# How side-chain changes shape a nanobody against a bacterial CBS domain protein

The target is a bacterial CBS domain-containing protein, possibly just one domain of a larger chain. The binder is a 124-residue nanobody that sits on a patch made mostly of loops and helices. Every structure and binding effect here is computed, and none is measured.

Target sequence: MKTVTKKEEKVRDRMSSSVISVTSDDTLKTAMDLLARKKIRELPVIEKSRLVGIVTDRDLREIAPSYPLFRDSQEIHQHLKRLKVANAMTVDPLVIDPEAPLVSAAEILLRYQIGSLPVVENQRVVGIVSVSDILKAYIEQNRRGQKKA

Starting nanobody: DVQLVESGGGLVHPGGSLRLSCAASGRTISTYTMGWFRQAPGKDREFVAAIVWSGSFTYYADSVQGRFTISRDNDKNSVYLQMNSLKPEDTAVYYCAATERRKRLTYSENYDYWGRGTQVTVSS

Folding the sequences together gives this model.
Amino acid sequence: MKTVTKKEEKVRDRMSSSVISVTSDDTLKTAMDLLARKKIRELPVIEKSRLVGIVTDRDLREIAPSYPLFRDSQEIHQHLKRLKVANAMTVDPLVIDPEAPLVSAAEILLRYQIGSLPVVENQRVVGIVSVSDILKAYIEQNRRGQKKA
Amino acid sequence: DVQLVESGGGLVHPGGSLRLSCAASGRTISTYTMGWFRQAPGKDREFVAAIVWSGSFTYYADSVQGRFTISRDNDKNSVYLQMNSLKPEDTAVYYCAATERRKRLTYSENYDYWGRGTQVTVSS
């Protein structure tokens, strides 16, 4: 009841503006390698500068290893080379505007149980905001509050 | 429910063109992703093309990329497949399909509504 919010943080204040993406015709192997190498969990799928989908490491796991028999990384990689991002991606993904309140991003992430949101302005992807970004904001705000309390 | 009826199939020589139509009724298709699939005798049904509900994204099987164009007209509650540069291997029954799903749109099991199909035959 005594929560004080002095300034509303916006999505742009916490988003990552360095966006790594794929196209719908890229192989799932390429997508998996990017996710692993960049240590990220989601890739926007972009065609002609527009967001058309999103593909996650969970999507890749759901498609590639249908049975426990394919636990060898080489077998998984060969299987993923035959498939395209379009085979696994979610089309028309949820997005958020960089001017939206950060709490709105948090509500969407929680409600839909997703790990990140593409940030879109003028039909272009300008960033990604993640659960980690929300948590960092929360931690930073509470460290200031604890220090003064 | 959505009912789908394909038309426009027929016999055509190699190199020719056909335009398939899929008329929907029962409900508007404005919230549906629409797809075309085909099945040749003795073969599995295969993906041909899809167009999302907004029209902003289309996707094609490699075998038809550059030759086929999917389109939709929500005012006429219809979907079309323009097939150019037809080859004998395009011979199949072509099916229109609809889904509200937004994932795995190249897989036939994710489409909830199907037409009866229209025959396309490409031969000399």
């Amino acid at each position: 009841m005594k929560t004080v919010t002095k300034k509303e943080e916006k999505v742009r204040d916490r988003m990552s503006s360095s966006v790594i993406s794929v196209t719908s015709d890229d192989t799932l192997k390429t997508a998996m390698d990017l996710l692993a190498r960049k240590k990220i969990r989601e890739l926007p799928v972009i065609e002609k500068s527009r967001l058309v989908g999103i593909v996650t490491d969970r999507d890749l796991r759901e498609i590639a290893p249908s049975y426990p028999l394919f636990r060898d990384s080489q077998e998984i990689h060969q299987h993923l080379k035959r498939l395209k991002v379009a085979n696994a991606m979610t089309v028309d993904p949820l997005v958020i505007d960089p001017e939206a309140p950060l709490v709105s991003a948090a509500e969407i992430l929680l409600r839909y149980q997703i790990g990140s949101l593409p940030v879109v302005e003028n039909q272009r992807v300008v960033g990604i905001v993640s659960v980690s970004d929300i948590l960092k904001a929360y931690i930073e705000q509470n460290r200031r509050g604890q220090k003064k309390a | 429910d959505v009912q789908l009826v394909e038309s426009g199939g027929g016999l055509v020589h190699p190199g020719g063109s056909l335009r398939l139509s899929c008329a929907a009724s029962g409900r508007t298709i404005s919230t549906y992703t629409m797809g075309w699939f085909r099945q040749a005798p003795g073969k599995d049904r295969e993906f041909v093309a899809a167009i999302v509900w907004s029209g902003s994204f289309t996707y094609y099987a490699d075998s038809v990329q550059g030759r086929f164009t999917i389109s939709r007209d929500n005012d006429k509650n219809s979907v079309y497949l323009q097939m150019n540069s037809l080859k004998p291997e395009d011979t199949a029954v072509y099916y229109c399909a609809a889904t509200e799903r937004r994932k795995r749109l190249t897989y036939s099991e994710n489409y909830d509504y199907w037409g009866r199909g229209t025959q396309v035959t490409v031969s000399s």

Numbering runs sequentially along each chain, without an antibody numbering scheme. On the target, the site combines the nonpolar V52, A86, M89 and V91 with the polar S24 and N87, the acidic D59, E62 and D92, and the basic K84. The nanobody reaches it mainly through CDR2 and CDR3. Each mutant is built from the working design, meaning the best one so far, and all changes are in the binder.

## 1. T106L

T106, in CDR3, starts out hydrogen-bonded to the target's N87. T106L presumably makes the nanobody a better binder than the starting design, and it becomes the working design.

Leucine gives up that bond but rests against both A86 and N87 of the target, so covering this helical patch probably matters more. Elsewhere, binder Y59 gains contact with target S24 and a hydrogen bond to target D25, while binder R102 loses its bond to the backbone of target D92.

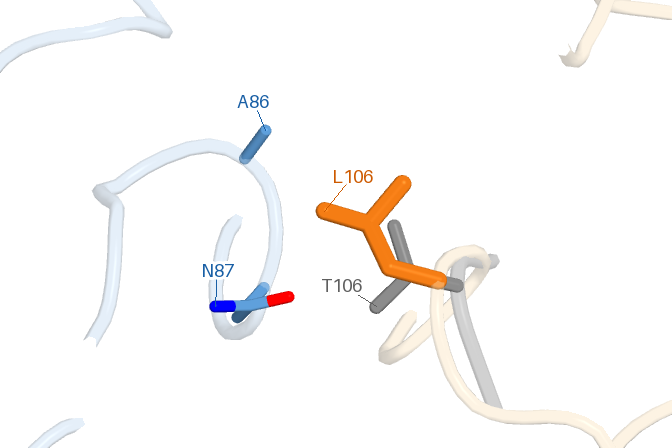
T106L beside target A86 and N87, with the old side chain in gray, the new one in orange and target residues in blue. Only one of the repeated predictions is pictured each time, with dashes for its possible hydrogen bonds; a bond that most other predictions lack is treated as absent in the text.

## 2. S56N

S56, in CDR2, makes a hydrogen bond to the target's D92. After S56N, the binder is predicted to hold on about as tightly as the working design does, so serine stays.

Asparagine finds no lasting contact, while binder R102 trades a salt bridge with D92 for a bond to its backbone. The serine's bond appears dispensable.

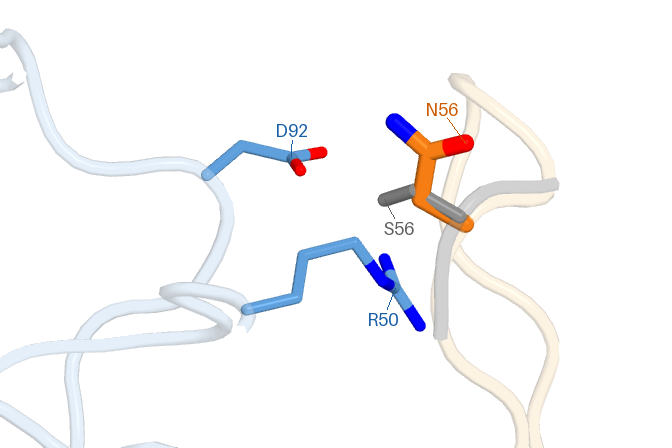
S56N with target R50 and D92.

## 3. F57W

F57, in CDR2, lies against the target's S24, V52 and M89. Built from the working design, the F57W mutant is predicted to be the stronger binder by a large margin, and it is carried forward.

Tryptophan keeps those contacts, extends to target A86 and V91, and hydrogen-bonds to S24. The larger ring likely suits a broad, mostly nonpolar surface with a polar edge, since indole offers both a wide face and an NH donor. Binder R102 also swaps its salt bridge with target D92 for a backbone bond.

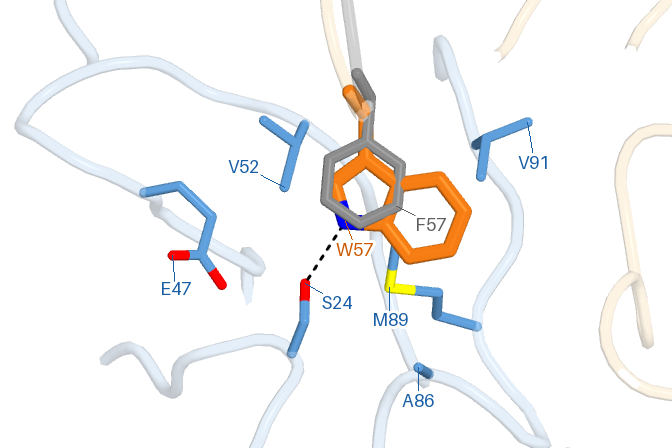
F57W with target S24, E47, V52, A86, M89 and V91.

## 4. S54G

S54, in CDR2, only grazes the target's D92. Swap in S54G and the modelled binding ends up much like that of the working design, which is kept.

Glycine has no persistent target contact. The serine probably contributes too little to be missed.

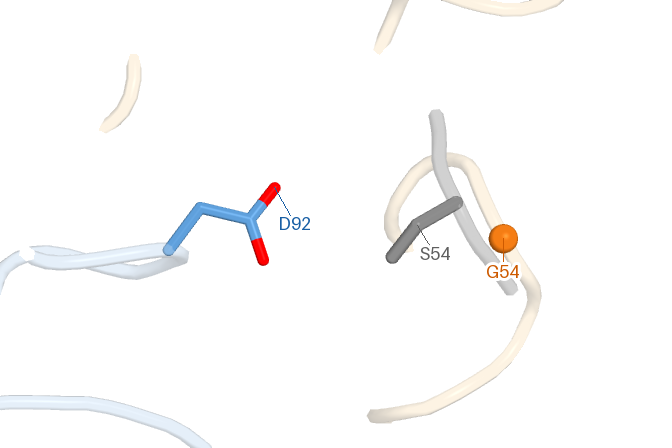
S54G near target D92.

## 5. Y59K

Binder Y59, in CDR2, covers the target's S24, D25 and A86 and hydrogen-bonds to D25. For binding, Y59K presumably leaves the nanobody far inferior to the working design, and it is dropped.

Lysine forms a salt bridge with D25 and still meets A86, but it loses S24 and brings a positive charge close to target K84. The new ion pair apparently cannot make up for that repulsion and the missing ring.

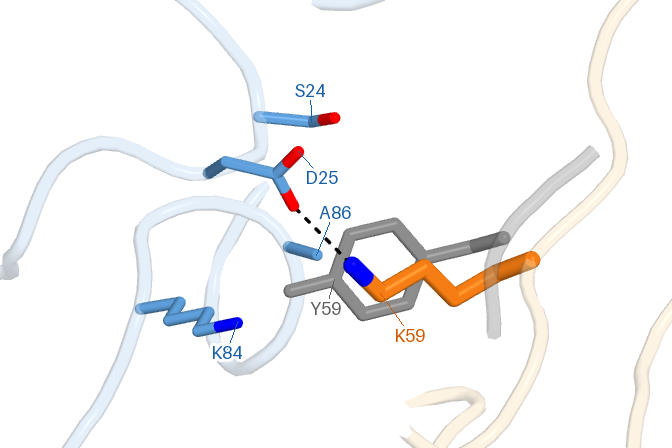
Y59K with target S24, D25, K84 and A86.

## 6. S56E

S56 still hydrogen-bonds to the target's D92. With S56E, the predicted grip is looser than the working design's, so serine remains.

Glutamate merely brushes target V52, and binder W57 loses its close fit against target S24. Since asparagine loses the same hydrogen bond harmlessly, the likelier problem is a longer, negative side chain near the acidic D92.

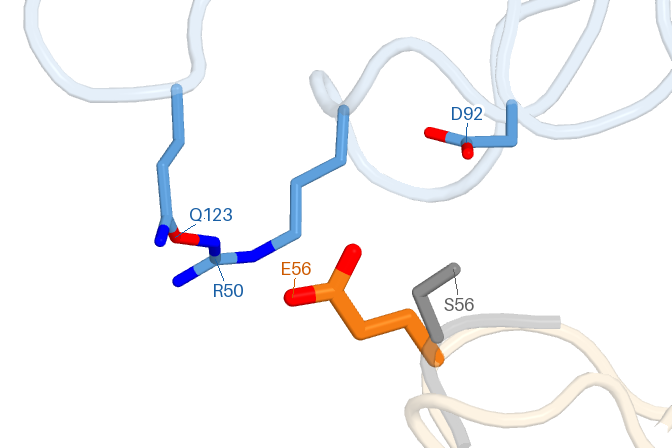
S56E with target R50, D92 and Q123.

## 7. R102Y/L106F

In CDR3, R102 lies against the target's V91, pairs with it backbone to backbone, and bonds to the backbone of target D92. L106 covers target A86 and N87. The R102Y/L106F mutant is predicted to be much the weaker binder, and neither change is kept.

The modelling yields no reliable arrangement of the complex, so there are no new contacts to interpret. Two aromatic rings may be hard to accommodate, but the blame cannot be assigned to either.

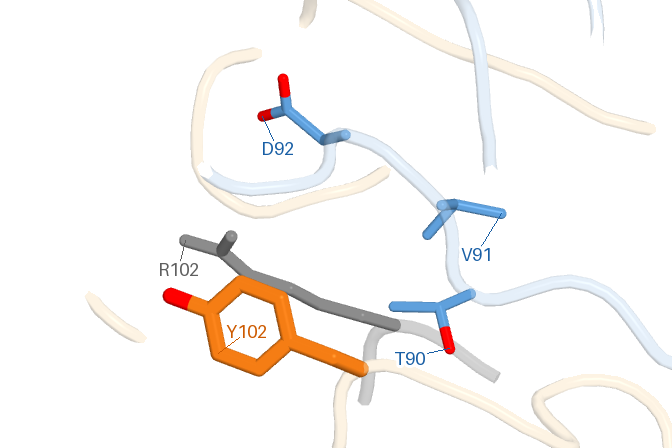
R102Y with target T90, V91 and D92.

## 8. Y107D

Y107, in CDR3, leans on the target's N87 and hydrogen-bonds to it. Put in Y107D and the nanobody is expected to bind just like the working design, which stays in place.

Aspartate makes only glancing contact with N87. That suggests the ring is not essential, at least when a polar group replaces it.

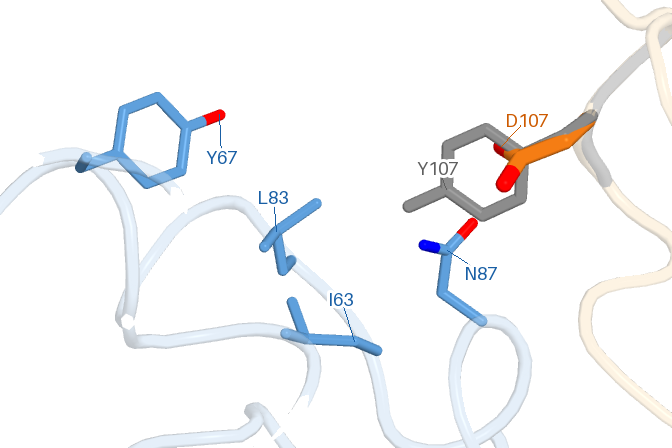
Y107D with target I63, Y67, L83 and N87.

## 9. W57Y

W57 spans the target's S24, V52, A86, M89 and V91, with a hydrogen bond to S24. W57Y presumably makes binding far poorer than in the working design, so tryptophan stays.

Tyrosine keeps the hydrogen bond and every contact except A86, while binder K103 loses its salt bridge to target E62. Phenylalanine also fares much worse than tryptophan here, so ring size and shape probably count for more than the bond to S24.

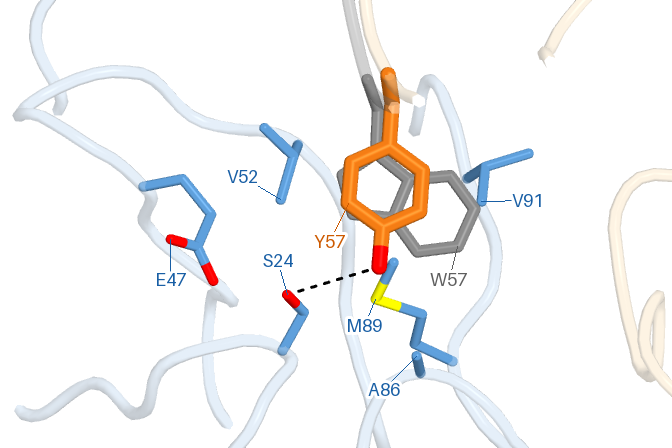
W57Y with target S24, E47, V52, A86, M89 and V91.

## 10. Y107I

Y107 again starts with its ring against the target's N87 and a hydrogen bond to it. After Y107I, the modelled binder holds on more loosely than the working design, and the change is discarded.

Isoleucine makes no stable target contact, though binder K103 gains one with target T90. Given that aspartate is tolerated, this spot may prefer a side chain with a polar group to a branched, purely nonpolar one.

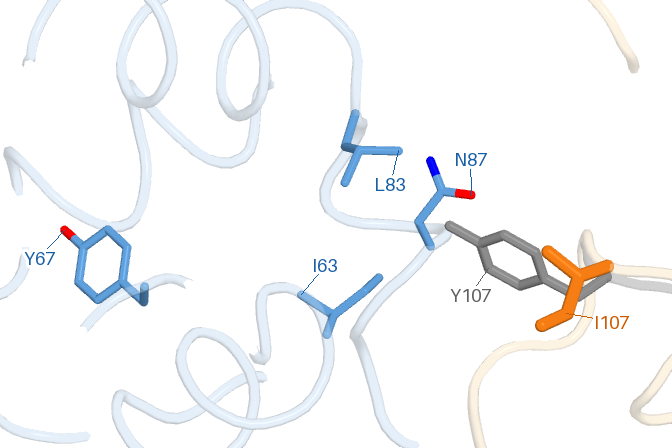
Y107I with target I63, Y67, L83 and N87.

## 11. V52N/R102K

The binder's own V52, in CDR2, touches the target's V91. R102 also touches V91 and bonds to the backbones of target V91 and D92. Made from the working design, V52N/R102K is predicted to be the stronger binder, and both changes are carried forward.

N52 keeps the V91 contact and adds contact and a hydrogen bond with D92. K102 preserves both backbone bonds, with its close contact shifting from V91 to D92. Binder W57 eases off target S24 and A86 but keeps its hydrogen bond. Fuller engagement of D92 plausibly explains the gain, though neither change is tested alone.

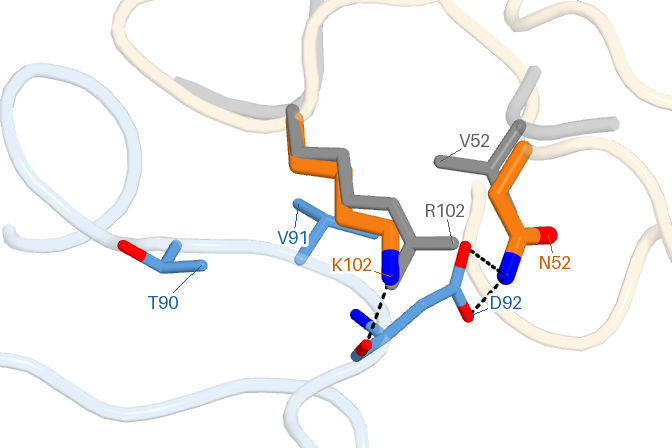
V52N/R102K with target T90, V91 and D92.

## 12. S56T

In the new working design, S56 only skims the target's V52 and D92. Swap in S56T and predicted binding comes out about the same, so the change is not adopted.

Threonine lightly touches target R50 and V52. This looks like an edge position where small, neutral polar residues are interchangeable.

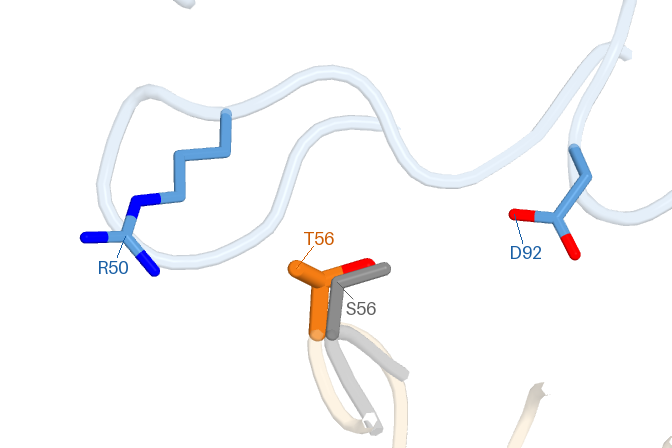
S56T with target R50 and D92.

## 13. T33N

T33, in CDR1, has no consistent contact with the target. T33N presumably leaves binding on par with the working design, and threonine is retained.

Asparagine just reaches target V91, while binder K102 gains contact with V91 and binder N52 loses it. These small shifts seem to add up to nothing.

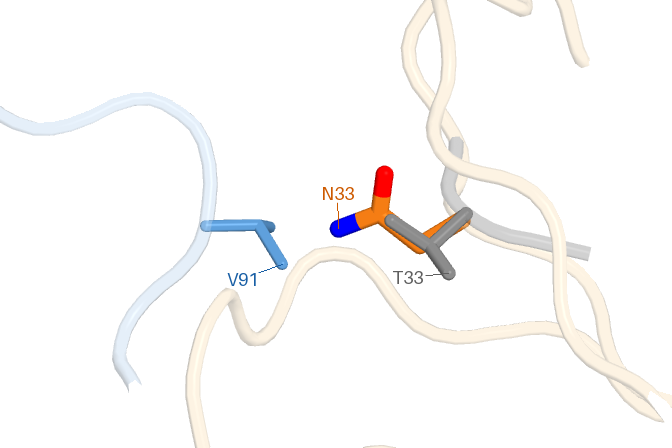
T33N near target V91.

## 14. Y59L/L106I

Binder Y59 lies across the target's S24, D25 and A86, bonding to D25, while L106 meets target A86 and N87. After Y59L/L106I, the binder is expected to hold on far more loosely than the working design, and both changes are dropped.

L59 keeps only A86, and I106 keeps only N87. Binder W57 also loses its hydrogen bond to target S24. Coverage shrinks at both positions, which likely explains the loss, but their shares cannot be separated.

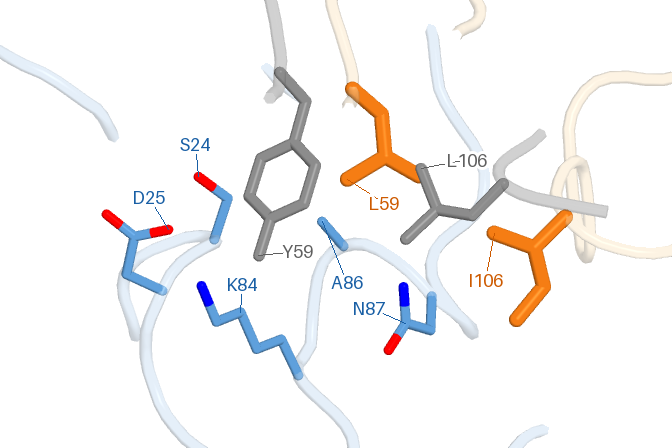
Y59L/L106I with target S24, D25, K84, A86 and N87.

## 15. K103A

K103, in CDR3, sits against the target's D59 and forms salt bridges with both D59 and E62. The K103A mutant is computed to be a much weaker binder than the working design, so lysine stays.

Alanine makes only faint contact with target M89, T90 and V91. Binder R104 picks up a salt bridge to D59 and contacts target A88, without rescuing the result. The acidic pair seems to need a long, positive side chain delivered from position 103.

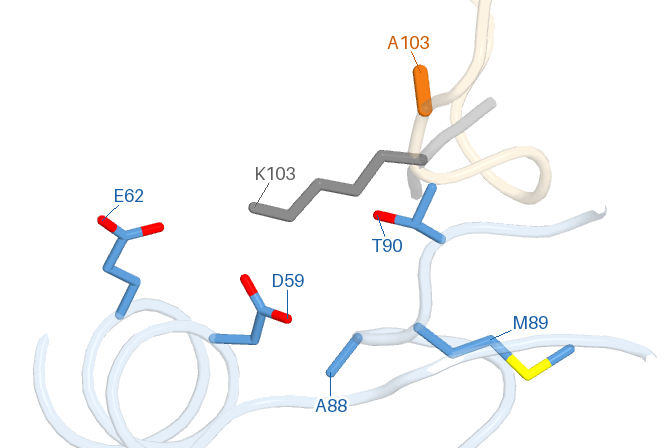
K103A with target D59, E62, A88, M89 and T90.

## 16. Y59R/K102M

Binder Y59 contacts the target's S24, D25 and A86, while K102 touches target D92 and bonds to the backbones of V91 and D92. Introduce Y59R/K102M and the nanobody ends up a far weaker predicted binder than the working design, which is kept.

No trustworthy binding geometry emerges, so contacts cannot explain the result. Arginine might repel target K84, as lysine appears to, and methionine removes a positive charge beside D92. Either or both could be responsible.

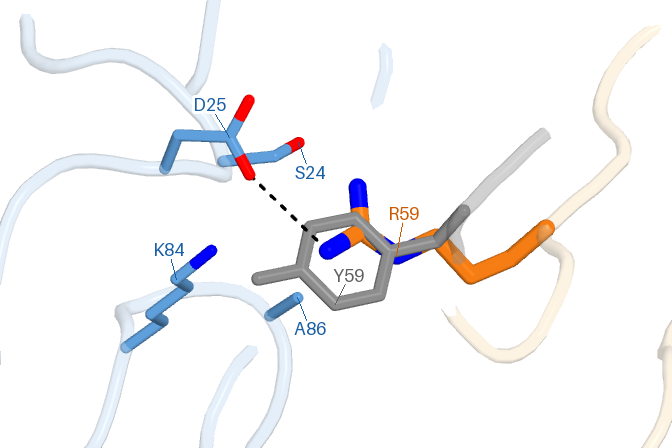
Y59R with target S24, D25, K84 and A86.

## 17. W53Y

W53, in CDR2, hydrogen-bonds to the target's D92. As a binder, the W53Y mutant is presumably level with the working design, so tryptophan is retained.

Tyrosine rests against D92 without that bond, and binder K102 gains contact with target V91. Either ring seems adequate here.

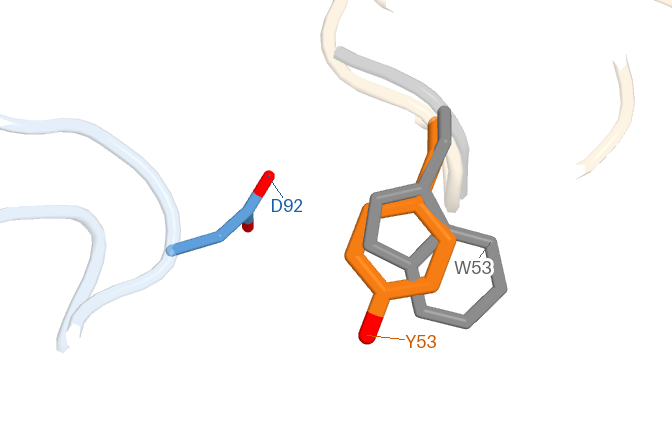
W53Y beside target D92.

## What this target wants from a binder

The best design overall is V52N/F57W/R102K/T106L. It is predicted to bind far better than the start, although its modelled interface is only moderately confident.

Final sequence: DVQLVESGGGLVHPGGSLRLSCAASGRTISTYTMGWFRQAPGKDREFVAAINWSGSWTYYADSVQGRFTISRDNDKNSVYLQMNSLKPEDTAVYYCAATERKKRLLYSENYDYWGRGTQVTVSS

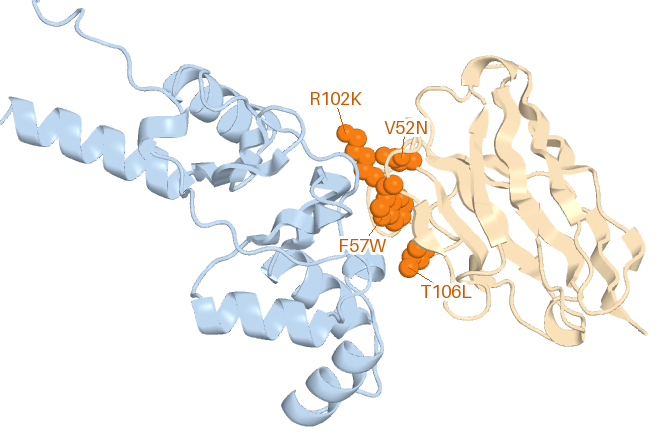
The whole final complex, with the target in pale blue, the binder in pale orange and side chains that differ from the start as orange spheres.

In CDR2, the predictions favor tryptophan at 57 over the target's V52, M89 and V91, and tyrosine at 59 across target S24, D25 and A86. In CDR3, they favor lysine at 103 for the target's D59 and E62, and leucine at 106 against its A86 and N87. Binder N52 and K102 are favored as a pair around target V91 and D92, with the backbone bonds from 102 preserved. Binder L105 also meets V91, and framework D62 pairs with target K84, but neither is varied.

Binder positions 33, 53, 54 and 56 tolerate modest changes without predicted gain, and 107 accepts tyrosine or aspartate. The predictions argue against a smaller ring at 57, lysine at 59, removing the long basic side chain at 103, glutamate at 56 and isoleucine at 107. They also disfavor R102Y/L106F, Y59L/L106I and Y59R/K102M, though only as pairs.